# Nanobody variants against a YabP/YqfC family sporulation protein

The target is a YabP/YqfC family sporulation protein from Eubacteriales; the stretch used may be one domain of it.

Target: MKEKLPKIQLPRENNLAIYTPRIILQRNRQAIVEGCERILIYDENMIRLQAKKQEICFYGSGLSLQSFQAKSMIIAGTIDKIEYFG

Starting nanobody, numbered sequentially along the chain: QVQLVESGGGLVRPGGSLRLSCAASGSTDSIIQMGWYRQAPGKQRELVARISSYGYIKYADSVKGRFTISRDNAKNAVYLQMNSLKPEDTAVYYCNALSFDGTLYEYWGQGTQVTVSS

Backbone model:
């Protein structure tokens, strides 16, 4: 069964970068990540992303990354921990 | 749009050493990690080692302490130093690269045979 992704309308502000990086969790099974620029580590137990001044690391099992739109990413799997660096 | 060329395979006796090389060409700026997988006859392809452009390294448990992966950023090349080789290391070794440019792409080399036999 394909999961239905939430659609989120943000304010019309040109300052969406102020709200990034932004993570929307659907329980521990899916994260929608906005504002990330690069993938640093891609592993089924660890996905590490770069956003402007911060790195964000997802730990878990069965992790995979999908490109949903140019400005957002979806991490699927079992997410056990999220760490922010920087 | 990434081509991978492996070299360095061959026949070696148990306890011996080999060094595999893999050079990437084409659109290499988007490569986020490179590594080695292997497949023995009748078995599934398995991870041996991989290294991210960030420096994160992962090894299969069966090769830890014997194999060392490294990369040359200037040459877009990755190397696998294989020491203390055992007959169970006999397999075709494949270079692998993962790239991201808004979409994830996976690339494979054609493989190089490693045979460990007395």
């Amino acid at each position: 069964m394909k999961e239905k992704l939430p659609k989120i309308q943000l304010p019309r502000e040109n300052n969406l970068a102020i709200y990034t990086p932004r993570i929307i969790l659907q329980r521990n099974r899916q994260a929608i990540v906005e504002g990330c620029e690069r993938i640093l580590i891609y592993d089924e137990n660890m996905i590490r992303l770069q956003a402007k001044k911060q790195e964000i690391c997802f730990y878990g099992s069965g992790l995979s990354l999908q490109s949903f739109q140019a400005k957002s990413m979806i991490i699927a799997g079992t997410i056990d921990k999220i760490e922010y660096f920087g | 749009q990434v081509q991978l060329v492996e070299s360095g395979g061959g026949l070696v006796r148990p306890g011996g050493s080999l060094r595999l090389s893999c050079a990437a060409s084409g659109s290499t700026d988007s490569i986020i990690q490179m590594g080695w997988y292997r497949q023995a006859p009748g078995k599934q392809r398995e991870l041996v080692a991989r290294i991210s452009s960030y420096g994160y390294i992962k090894y299969a448990d069966s090769v830890k302490g014997r194999f060392t992966i490294s990369r040359d950023n200037a040459k877009n090349a990755v190397y696998l130093q294989m020491n203390s080789l055992k007959p169970e290391d006999t397999a075709v070794y494949y270079c692998n690269a993962l790239s991201f440019d808004g979409t994830l792409y996976e690339y494979w080399g054609q493989g190089t045979q490693v045979t460990v036999s007395s």

Nothing here was measured in a laboratory: the structures are computed, and each effect was judged by how a structure prediction model rated the interface.

1. The first variant carried I32P in CDR1 + Y56E in CDR2. In the starting design, which served as the reference, binder I32 packed against target I39, and binder Y56 lay against target I41 and M46. The modelled interface deteriorated sharply, so the reference stayed as it was. The model found no placement it trusted for this variant, and new contacts cannot be read. A likely reason is that proline and charged glutamate are poor substitutes for side chains resting on hydrophobic target residues, though the two replacements were not separated.

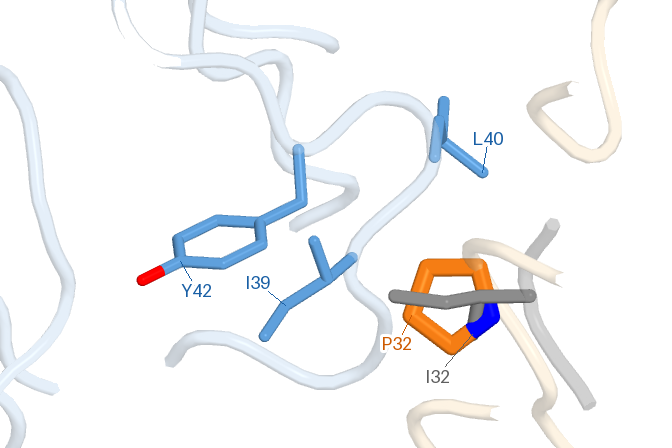
Close-up of I32P, with the old side chain in gray, the new one in orange and target residues I39, L40 and Y42 in blue. Dashes in these pictures mark polar contacts in a single prediction; the discussion ignores those that don't recur across predictions.

2. This variant combined Y54V in CDR2 + T103G in CDR3. Binder Y54 had touched target L40, I41, R48 and E55, with a hydrogen bond to E55, while T103 had no steady contact. The modelled interface improved, and the variant became the new reference. V54 kept L40 and I41 but gave up R48 and E55; G103 came only lightly against target F68, and binder K58 no longer packed on D43. The compact, hydrophobic valine may simply suit L40 and I41, but the contact list shrank, so it does not account for the gain.

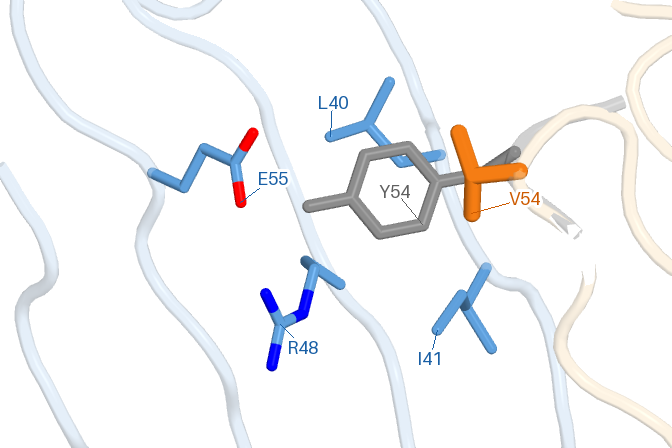
Close-up of Y54V beside target residues L40, I41, R48 and E55.

3. Next came S52G + Y56F, both in CDR2. Binder S52 grazed target L40 and I41, and Y56 packed on target I41, D43 and M46. With these replacements the modelled interface deteriorated by a wide margin, and the reference was kept. F56 still covered I41 and M46 but not D43, G52 had no steady contact, and binder V54 lost its packing on I41. Phenylalanine lacks tyrosine's polar hydroxyl, which may matter next to the acidic D43.

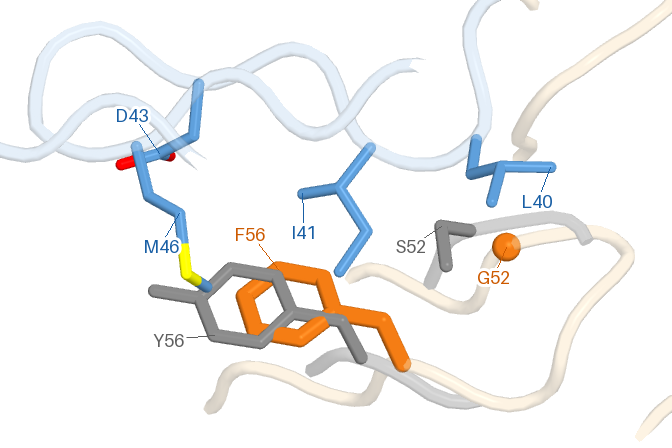
Close-up of Y56F and S52G, with target residues L40, I41, D43 and M46.

4. The replacements here were S52D + V54N, again in CDR2. In the reference, S52 made slight contact with target L40 and I41, and V54 packed on the same pair. The outcome was a large deterioration of the modelled interface, and the variant was dropped. D52 packed on I41 and its side chain hydrogen-bonded to the backbone of target Y42; N54 stayed on L40 and I41, while binder L104 lost its contact with L65. Polar asparagine is probably a weaker match than valine for two hydrophobic neighbors, and the added hydrogen bond did not make up the difference.

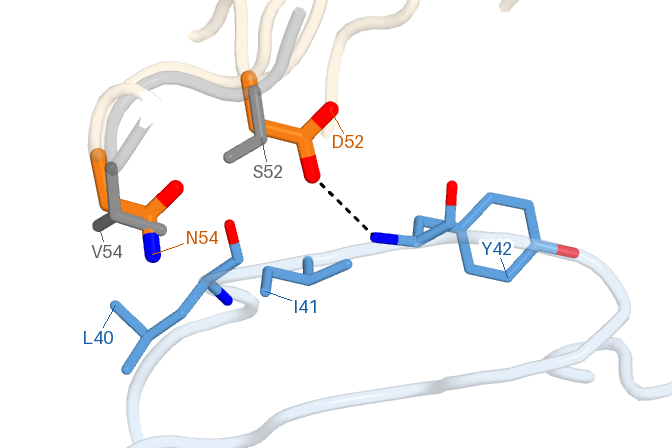
Close-up of V54N and S52D near target residues L40, I41 and Y42.

5. S53T in CDR2 was paired with L104P in CDR3. Binder S53 only brushed target L40, whereas L104 packed on target Y42, L65 and F68. The modelled interface became far worse, leaving the reference in place. P104 retained just a light touch on Y42 and L65, T53 skimmed target R38, and binder F100 picked up L65. Proline, smaller than leucine, probably covers less of this hydrophobic surface.

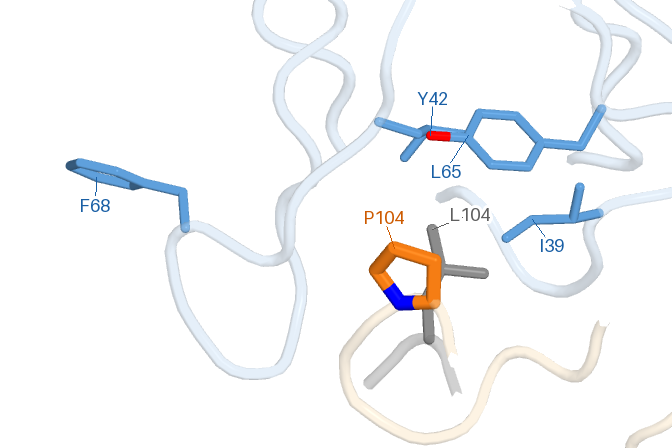
Close-up of L104P, with target residues I39, Y42, L65 and F68.

6. Three replacements were made together: S52Y + V54I + G103N. The reference had S52 lightly against target L40 and I41, V54 packed on both, and G103 just reaching F68. A severe deterioration of the modelled interface followed, and the variant was not carried forward. Y52 packed on I41 and Y42 and its side chain hydrogen-bonded to the backbone of Y42; I54 held the same two residues as valine had, N103 lost F68, and binder K58 packed on D43. On paper the contacts look richer, so they do not explain the result.

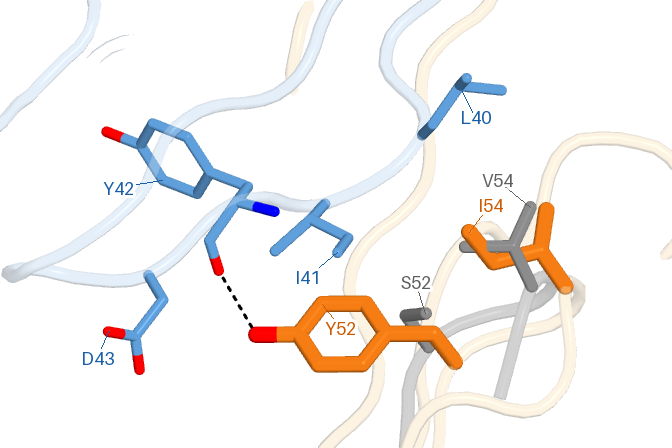
Close-up of S52Y and V54I around target residues L40, I41, Y42 and D43.

7. Two neighboring glycines in CDR3 were exchanged, G102R + G103K. Both had made only slight contact with target F68. The modelled interface was essentially unchanged, and the reference was retained. R102 packed on F68 while K103 touched nothing steadily; binder F100 gained L65, but binder Q33 lost its hydrogen bond to the backbone of target Y42. Gains and losses may have offset each other.

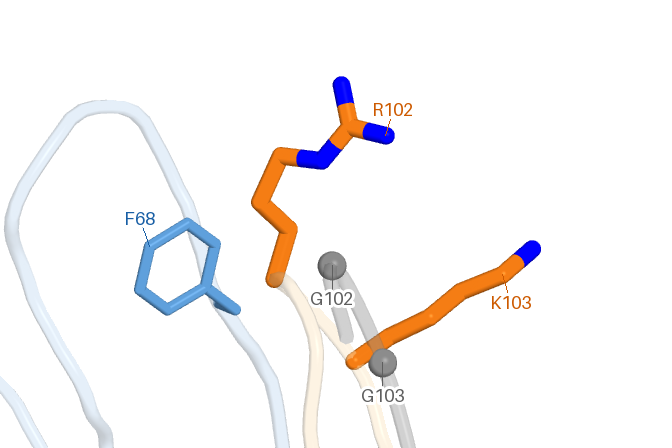
Close-up of G102R and G103K beside target residue F68.

8. This variant joined R50P in CDR2 + F100R in CDR3. Binder R50 had formed a salt bridge with target D43 and E44, and F100 had packed on target I39, F68 and M73. The modelled interface deteriorated heavily; the reference did not change. No trustworthy placement emerged, so there are no new contacts to describe. Putting a positive charge where F100 met hydrophobic residues is a plausible cause, but the share due to R50P is unknown.

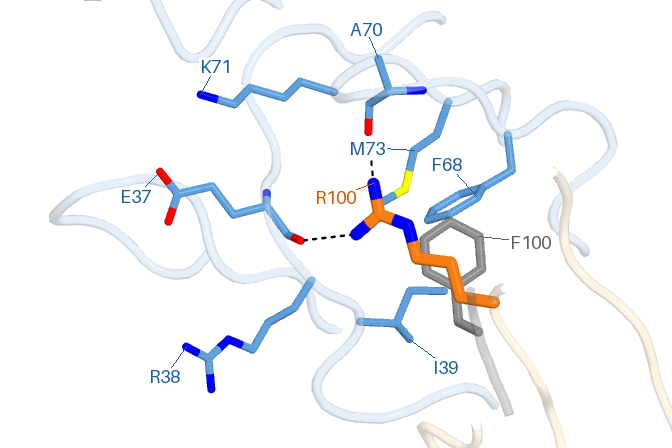
Close-up of F100R, with target residues E37, R38, I39, F68, A70, K71 and M73.

9. Three CDR3 positions changed at once: L98W + F100L + G103I. Binder L98 packed on target Y42, F100 on target I39, F68 and M73, and G103 touched F68 slightly. The modelled interface was much poorer, and the reference stood. W98 remained on Y42, but L100 no longer reached M73 and I103 had no steady contact; elsewhere, binder R50 packed on D43 and V54 lost I41. Leucine, smaller than phenylalanine and without its ring, may fill this area less well.

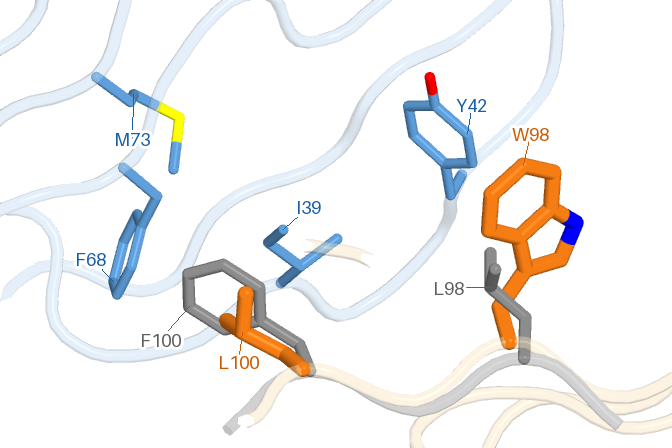
Close-up of F100L and L98W among target residues I39, Y42, F68 and M73.

10. I32T in CDR1 was tried with R50H in CDR2. Binder I32 packed on target I39, and R50 held its salt bridge with target D43 and E44. The modelled interface deteriorated, and the variant was set aside. T32 exchanged packing for a side-chain hydrogen bond to the backbone of I39, while H50 packed on D43 without the salt bridge. Binder S52 gained a hydrogen bond to the backbone of L40, K58 packed on D43, and F100 reached E37. These additions evidently did not compensate, perhaps because polar threonine offers I39 less hydrophobic cover.

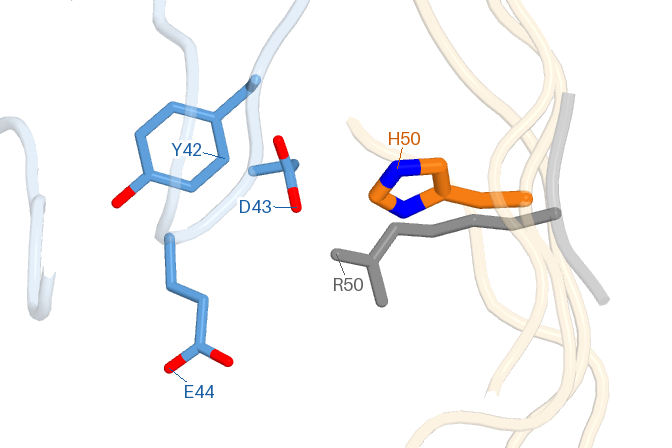
Close-up of R50H facing target residues Y42, D43 and E44.

11. This variant brought together Q33R in CDR1 + S53T in CDR2 + Y105T in CDR3. The side chain of binder Q33 hydrogen-bonded to the backbone of target Y42 and also packed on that residue; S53 barely met L40, and Y105 had no steady contact. The modelled interface improved, and the three replacements were carried into a new reference. R33 kept the hydrogen bond to the Y42 backbone but not the packing, and neither T53 nor T105 touched the target steadily. The contacts do not reveal where the gain came from.

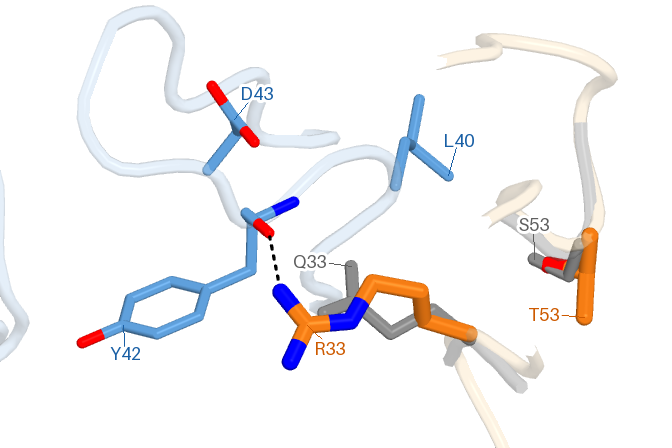
Close-up of Q33R and S53T, with target residues L40, Y42 and D43.

12. The replacements were I32L + S52Q + F100M, one in each CDR. Binder I32 packed on target I39, S52 lay lightly on L40 and I41, and F100 covered I39, L65 and M73. The modelled interface was worse, so the reference was kept. L32 reached both I39 and L40, and Q52 packed on I41 with a side-chain hydrogen bond to the backbone of Y42. M100 held I39 and gained F68 but lost L65 and M73. Methionine, hydrophobic but not aromatic, may be a poorer fit than phenylalanine here.

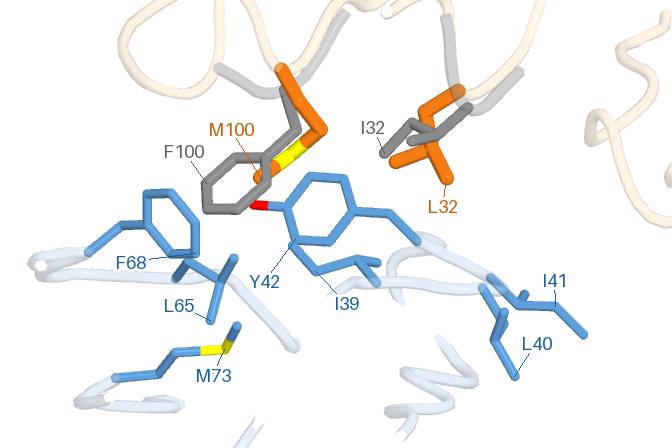
Close-up of F100M and I32L near target residues I39, L40, I41, Y42, L65, F68 and M73.

13. Two basic residues of CDR2 were replaced, R50Y + K58R. Each had formed a salt bridge with target D43 and E44. The modelled interface improved, and this variant became the reference. Y50 made a hydrogen bond to D43. R58 kept the salt bridge with D43 and E44, packed on D43 and hydrogen-bonded to target N45, while binder Y56 gained a hydrogen bond to D43. Arginine's positive charge and hydrogen-bonding capacity suit this acidic, polar corner, though the pair was not tested apart.

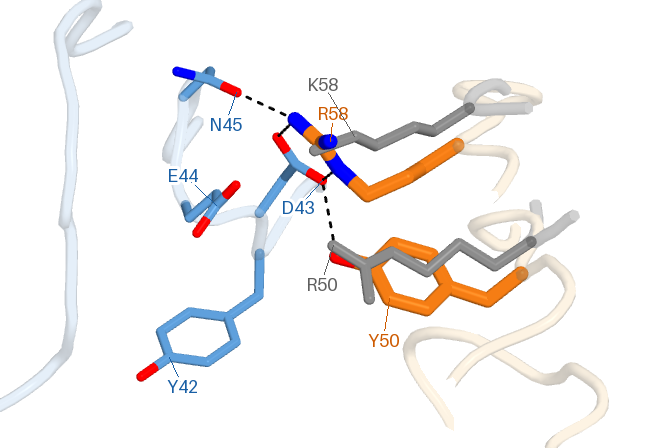
Close-up of K58R and R50Y with target residues Y42, D43, E44 and N45.

14. D29E in CDR1 + S99E in CDR3 altered two binder positions with no steady target contact. The modelled interface held level, and the reference remained. Neither glutamate found a contact, which fits the lack of effect.

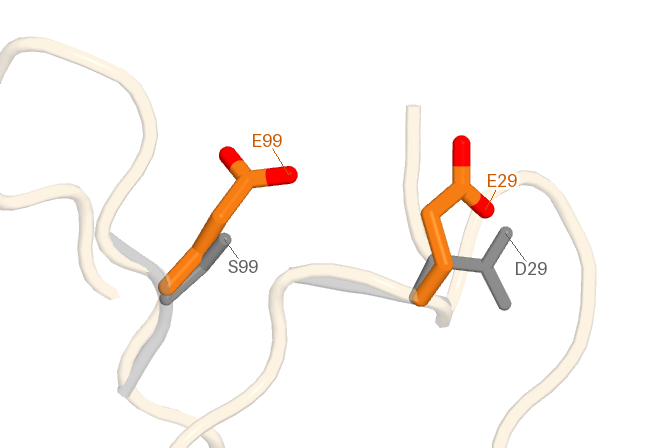
Close-up of D29E and S99E, where no target residue is close enough to be drawn.

15. In CDR2, S52Q was combined with R58T. Binder S52 grazed target L40 and I41; R58 packed on D43, formed a salt bridge with D43 and E44, and hydrogen-bonded to N45. The modelled interface deteriorated, and the variant was not adopted. Q52 packed on I41 and Y42 and its side chain hydrogen-bonded to the Y42 backbone, but T58 kept only a hydrogen bond to D43. Binder Y50 packed on D43, while Y56 lost its hydrogen bond there. Uncharged threonine cannot form the salt bridge, a likely part of the loss.

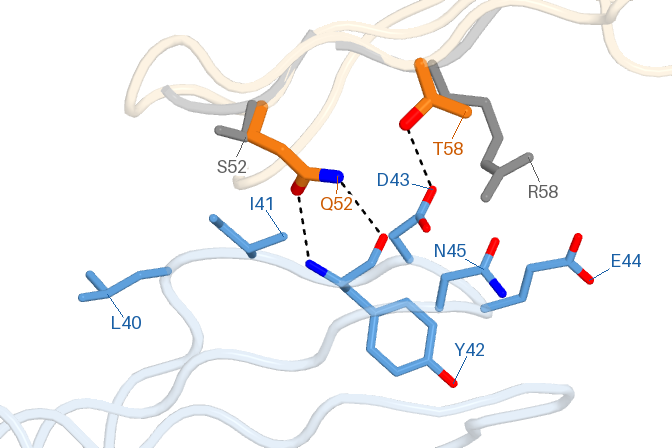
Close-up of R58T and S52Q around target residues L40, I41, Y42, D43, E44 and N45.

16. Here Y50H in CDR2 joined F100D + L104G in CDR3. Binder Y50 hydrogen-bonded to target D43, F100 packed on I39, L65, F68 and M73, and L104 packed on Y42 and L65. The modelled interface deteriorated very strongly, and the reference stayed. H50 preserved the hydrogen bond to D43, but D100 merely skimmed R38, I39 and F68, and G104 had no steady contact. The loss of two hydrophobic side chains from a hydrophobic area probably weighed most.

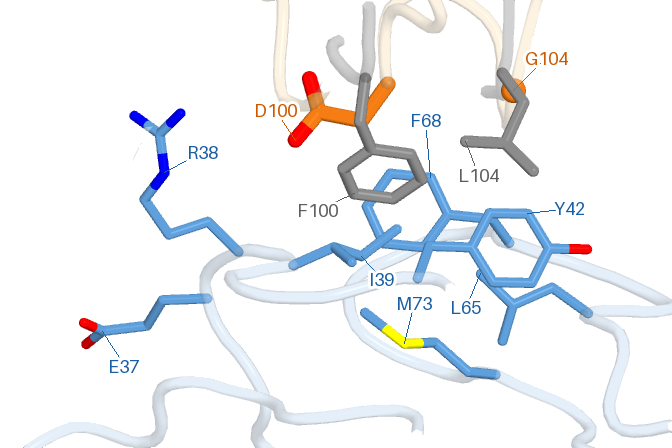
Close-up of F100D and L104G, with target residues E37, R38, I39, Y42, L65, F68 and M73.

17. D101L + E106D changed two CDR3 residues that made no steady contact with the target. The modelled interface was neither better nor worse to any meaningful degree, and the reference was kept. L101 and D106 stayed out of contact too, consistent with the flat result.

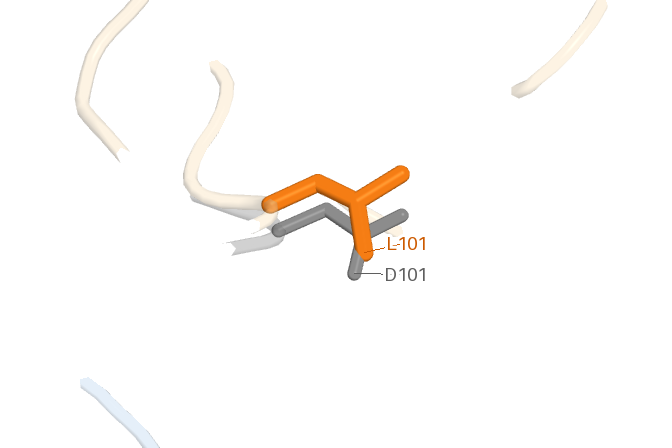
Close-up of D101L, where no target residue is close enough to be drawn.

18. One replacement fell in each CDR: I32Y + S52M + F100Y. Binder I32 packed on target I39, S52 lightly touched L40 and I41, and F100 covered I39, L65, F68 and M73. The modelled interface collapsed to a far poorer level, and the reference was unchanged. The model gave no placement worth trusting, so contacts cannot explain the result. Tyrosine's added bulk and polarity at two hydrophobic positions may have contributed.

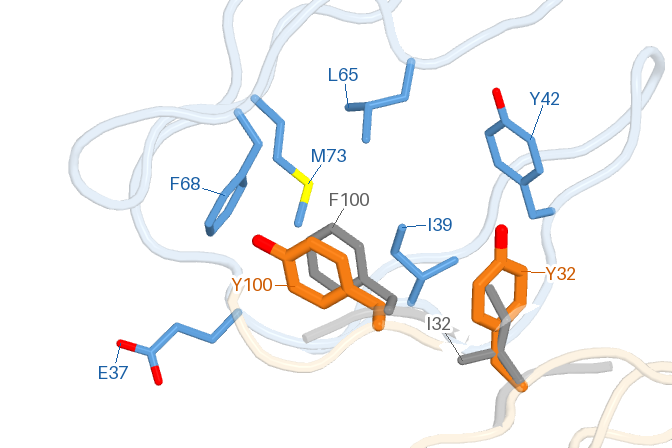
Close-up of F100Y and I32Y, with the variant laid onto the earlier design's pose and target residues E37, I39, Y42, L65, F68 and M73 drawn.

19. S30N in CDR1 was combined with D101L in CDR3; neither original residue had a steady target contact. The modelled interface stayed about the same, and the reference was not replaced. N30 and L101 made no steady contact either, in keeping with that outcome.

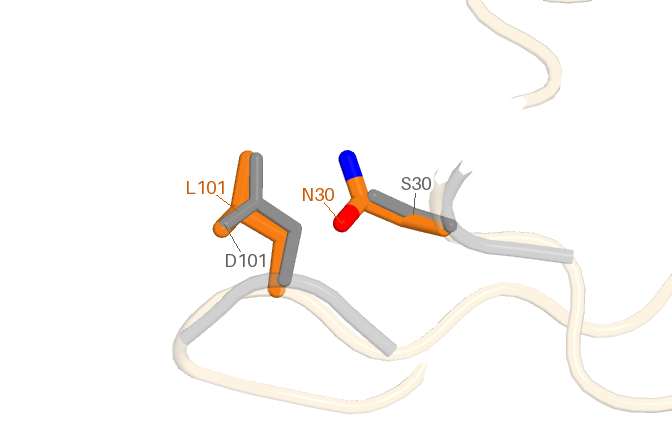
Close-up of S30N and D101L, where no target residue is close enough to be drawn.

The best design overall is the reference set by variant 13, which carries Y54V + T103G + Q33R + S53T + Y105T + R50Y + K58R. Its modelled interface is far better than that of the starting design, although the model's confidence in it is only moderate.

Best design: QVQLVESGGGLVRPGGSLRLSCAASGSTDSIIRMGWYRQAPGKQRELVAYISTVGYIRYADSVKGRFTISRDNAKNAVYLQMNSLKPEDTAVYYCNALSFDGGLTEYWGQGTQVTVSS

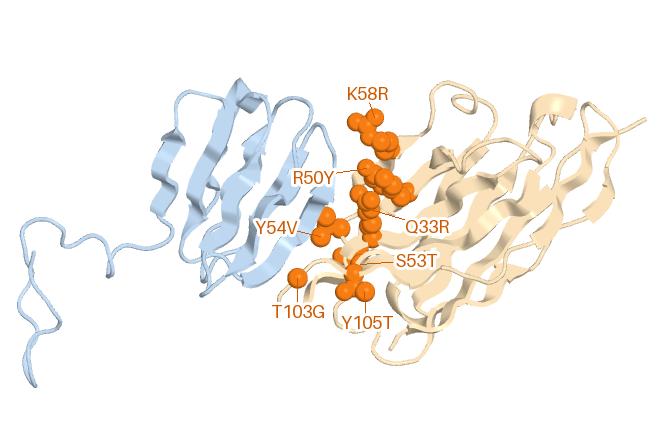
The whole final complex, with the target in pale blue, the binder in pale orange and the side chains that differ from the start as orange spheres.

## What this target wants from a binder

The predictions favor a hydrophobic center with a polar, positively charged edge. At the center, binder F100 covers target I39, L65, F68 and M73. Arginine, leucine, methionine, aspartate and tyrosine there all came in poorer variants, always with other replacements, so keeping phenylalanine is the safer choice. L104, on target Y42 and L65, likewise favors leucine over proline or glycine. I32, on target I39, is best left as isoleucine: proline, threonine, leucine and tyrosine all appeared in losing combinations.

In CDR2, valine at 54 suits target L40 and I41, while asparagine and isoleucine came with losses. Tyrosine at 56 combines packing on I41 and M46 with contact to D43; glutamate and phenylalanine are best avoided. S52 is worth leaving small: glycine, aspartate, tyrosine, glutamine and methionine all accompanied losses, even when they added contacts, though none was tested alone.

At the edge, target D43 and E44 favor a positive charge at binder position 58, where arginine also reaches N45 and threonine gives up the salt bridge. Position 50 appears to need no charge of its own once arginine is at 58; tyrosine worked in that setting, and proline and histidine came only with losses. At position 33, arginine keeps the hydrogen bond to the backbone of target Y42.

Positions 29, 30, 99, 101 and 106 lie away from the target, and the replacements tried there changed little. They offer freedom for other design goals, but little prospect of a better predicted interface.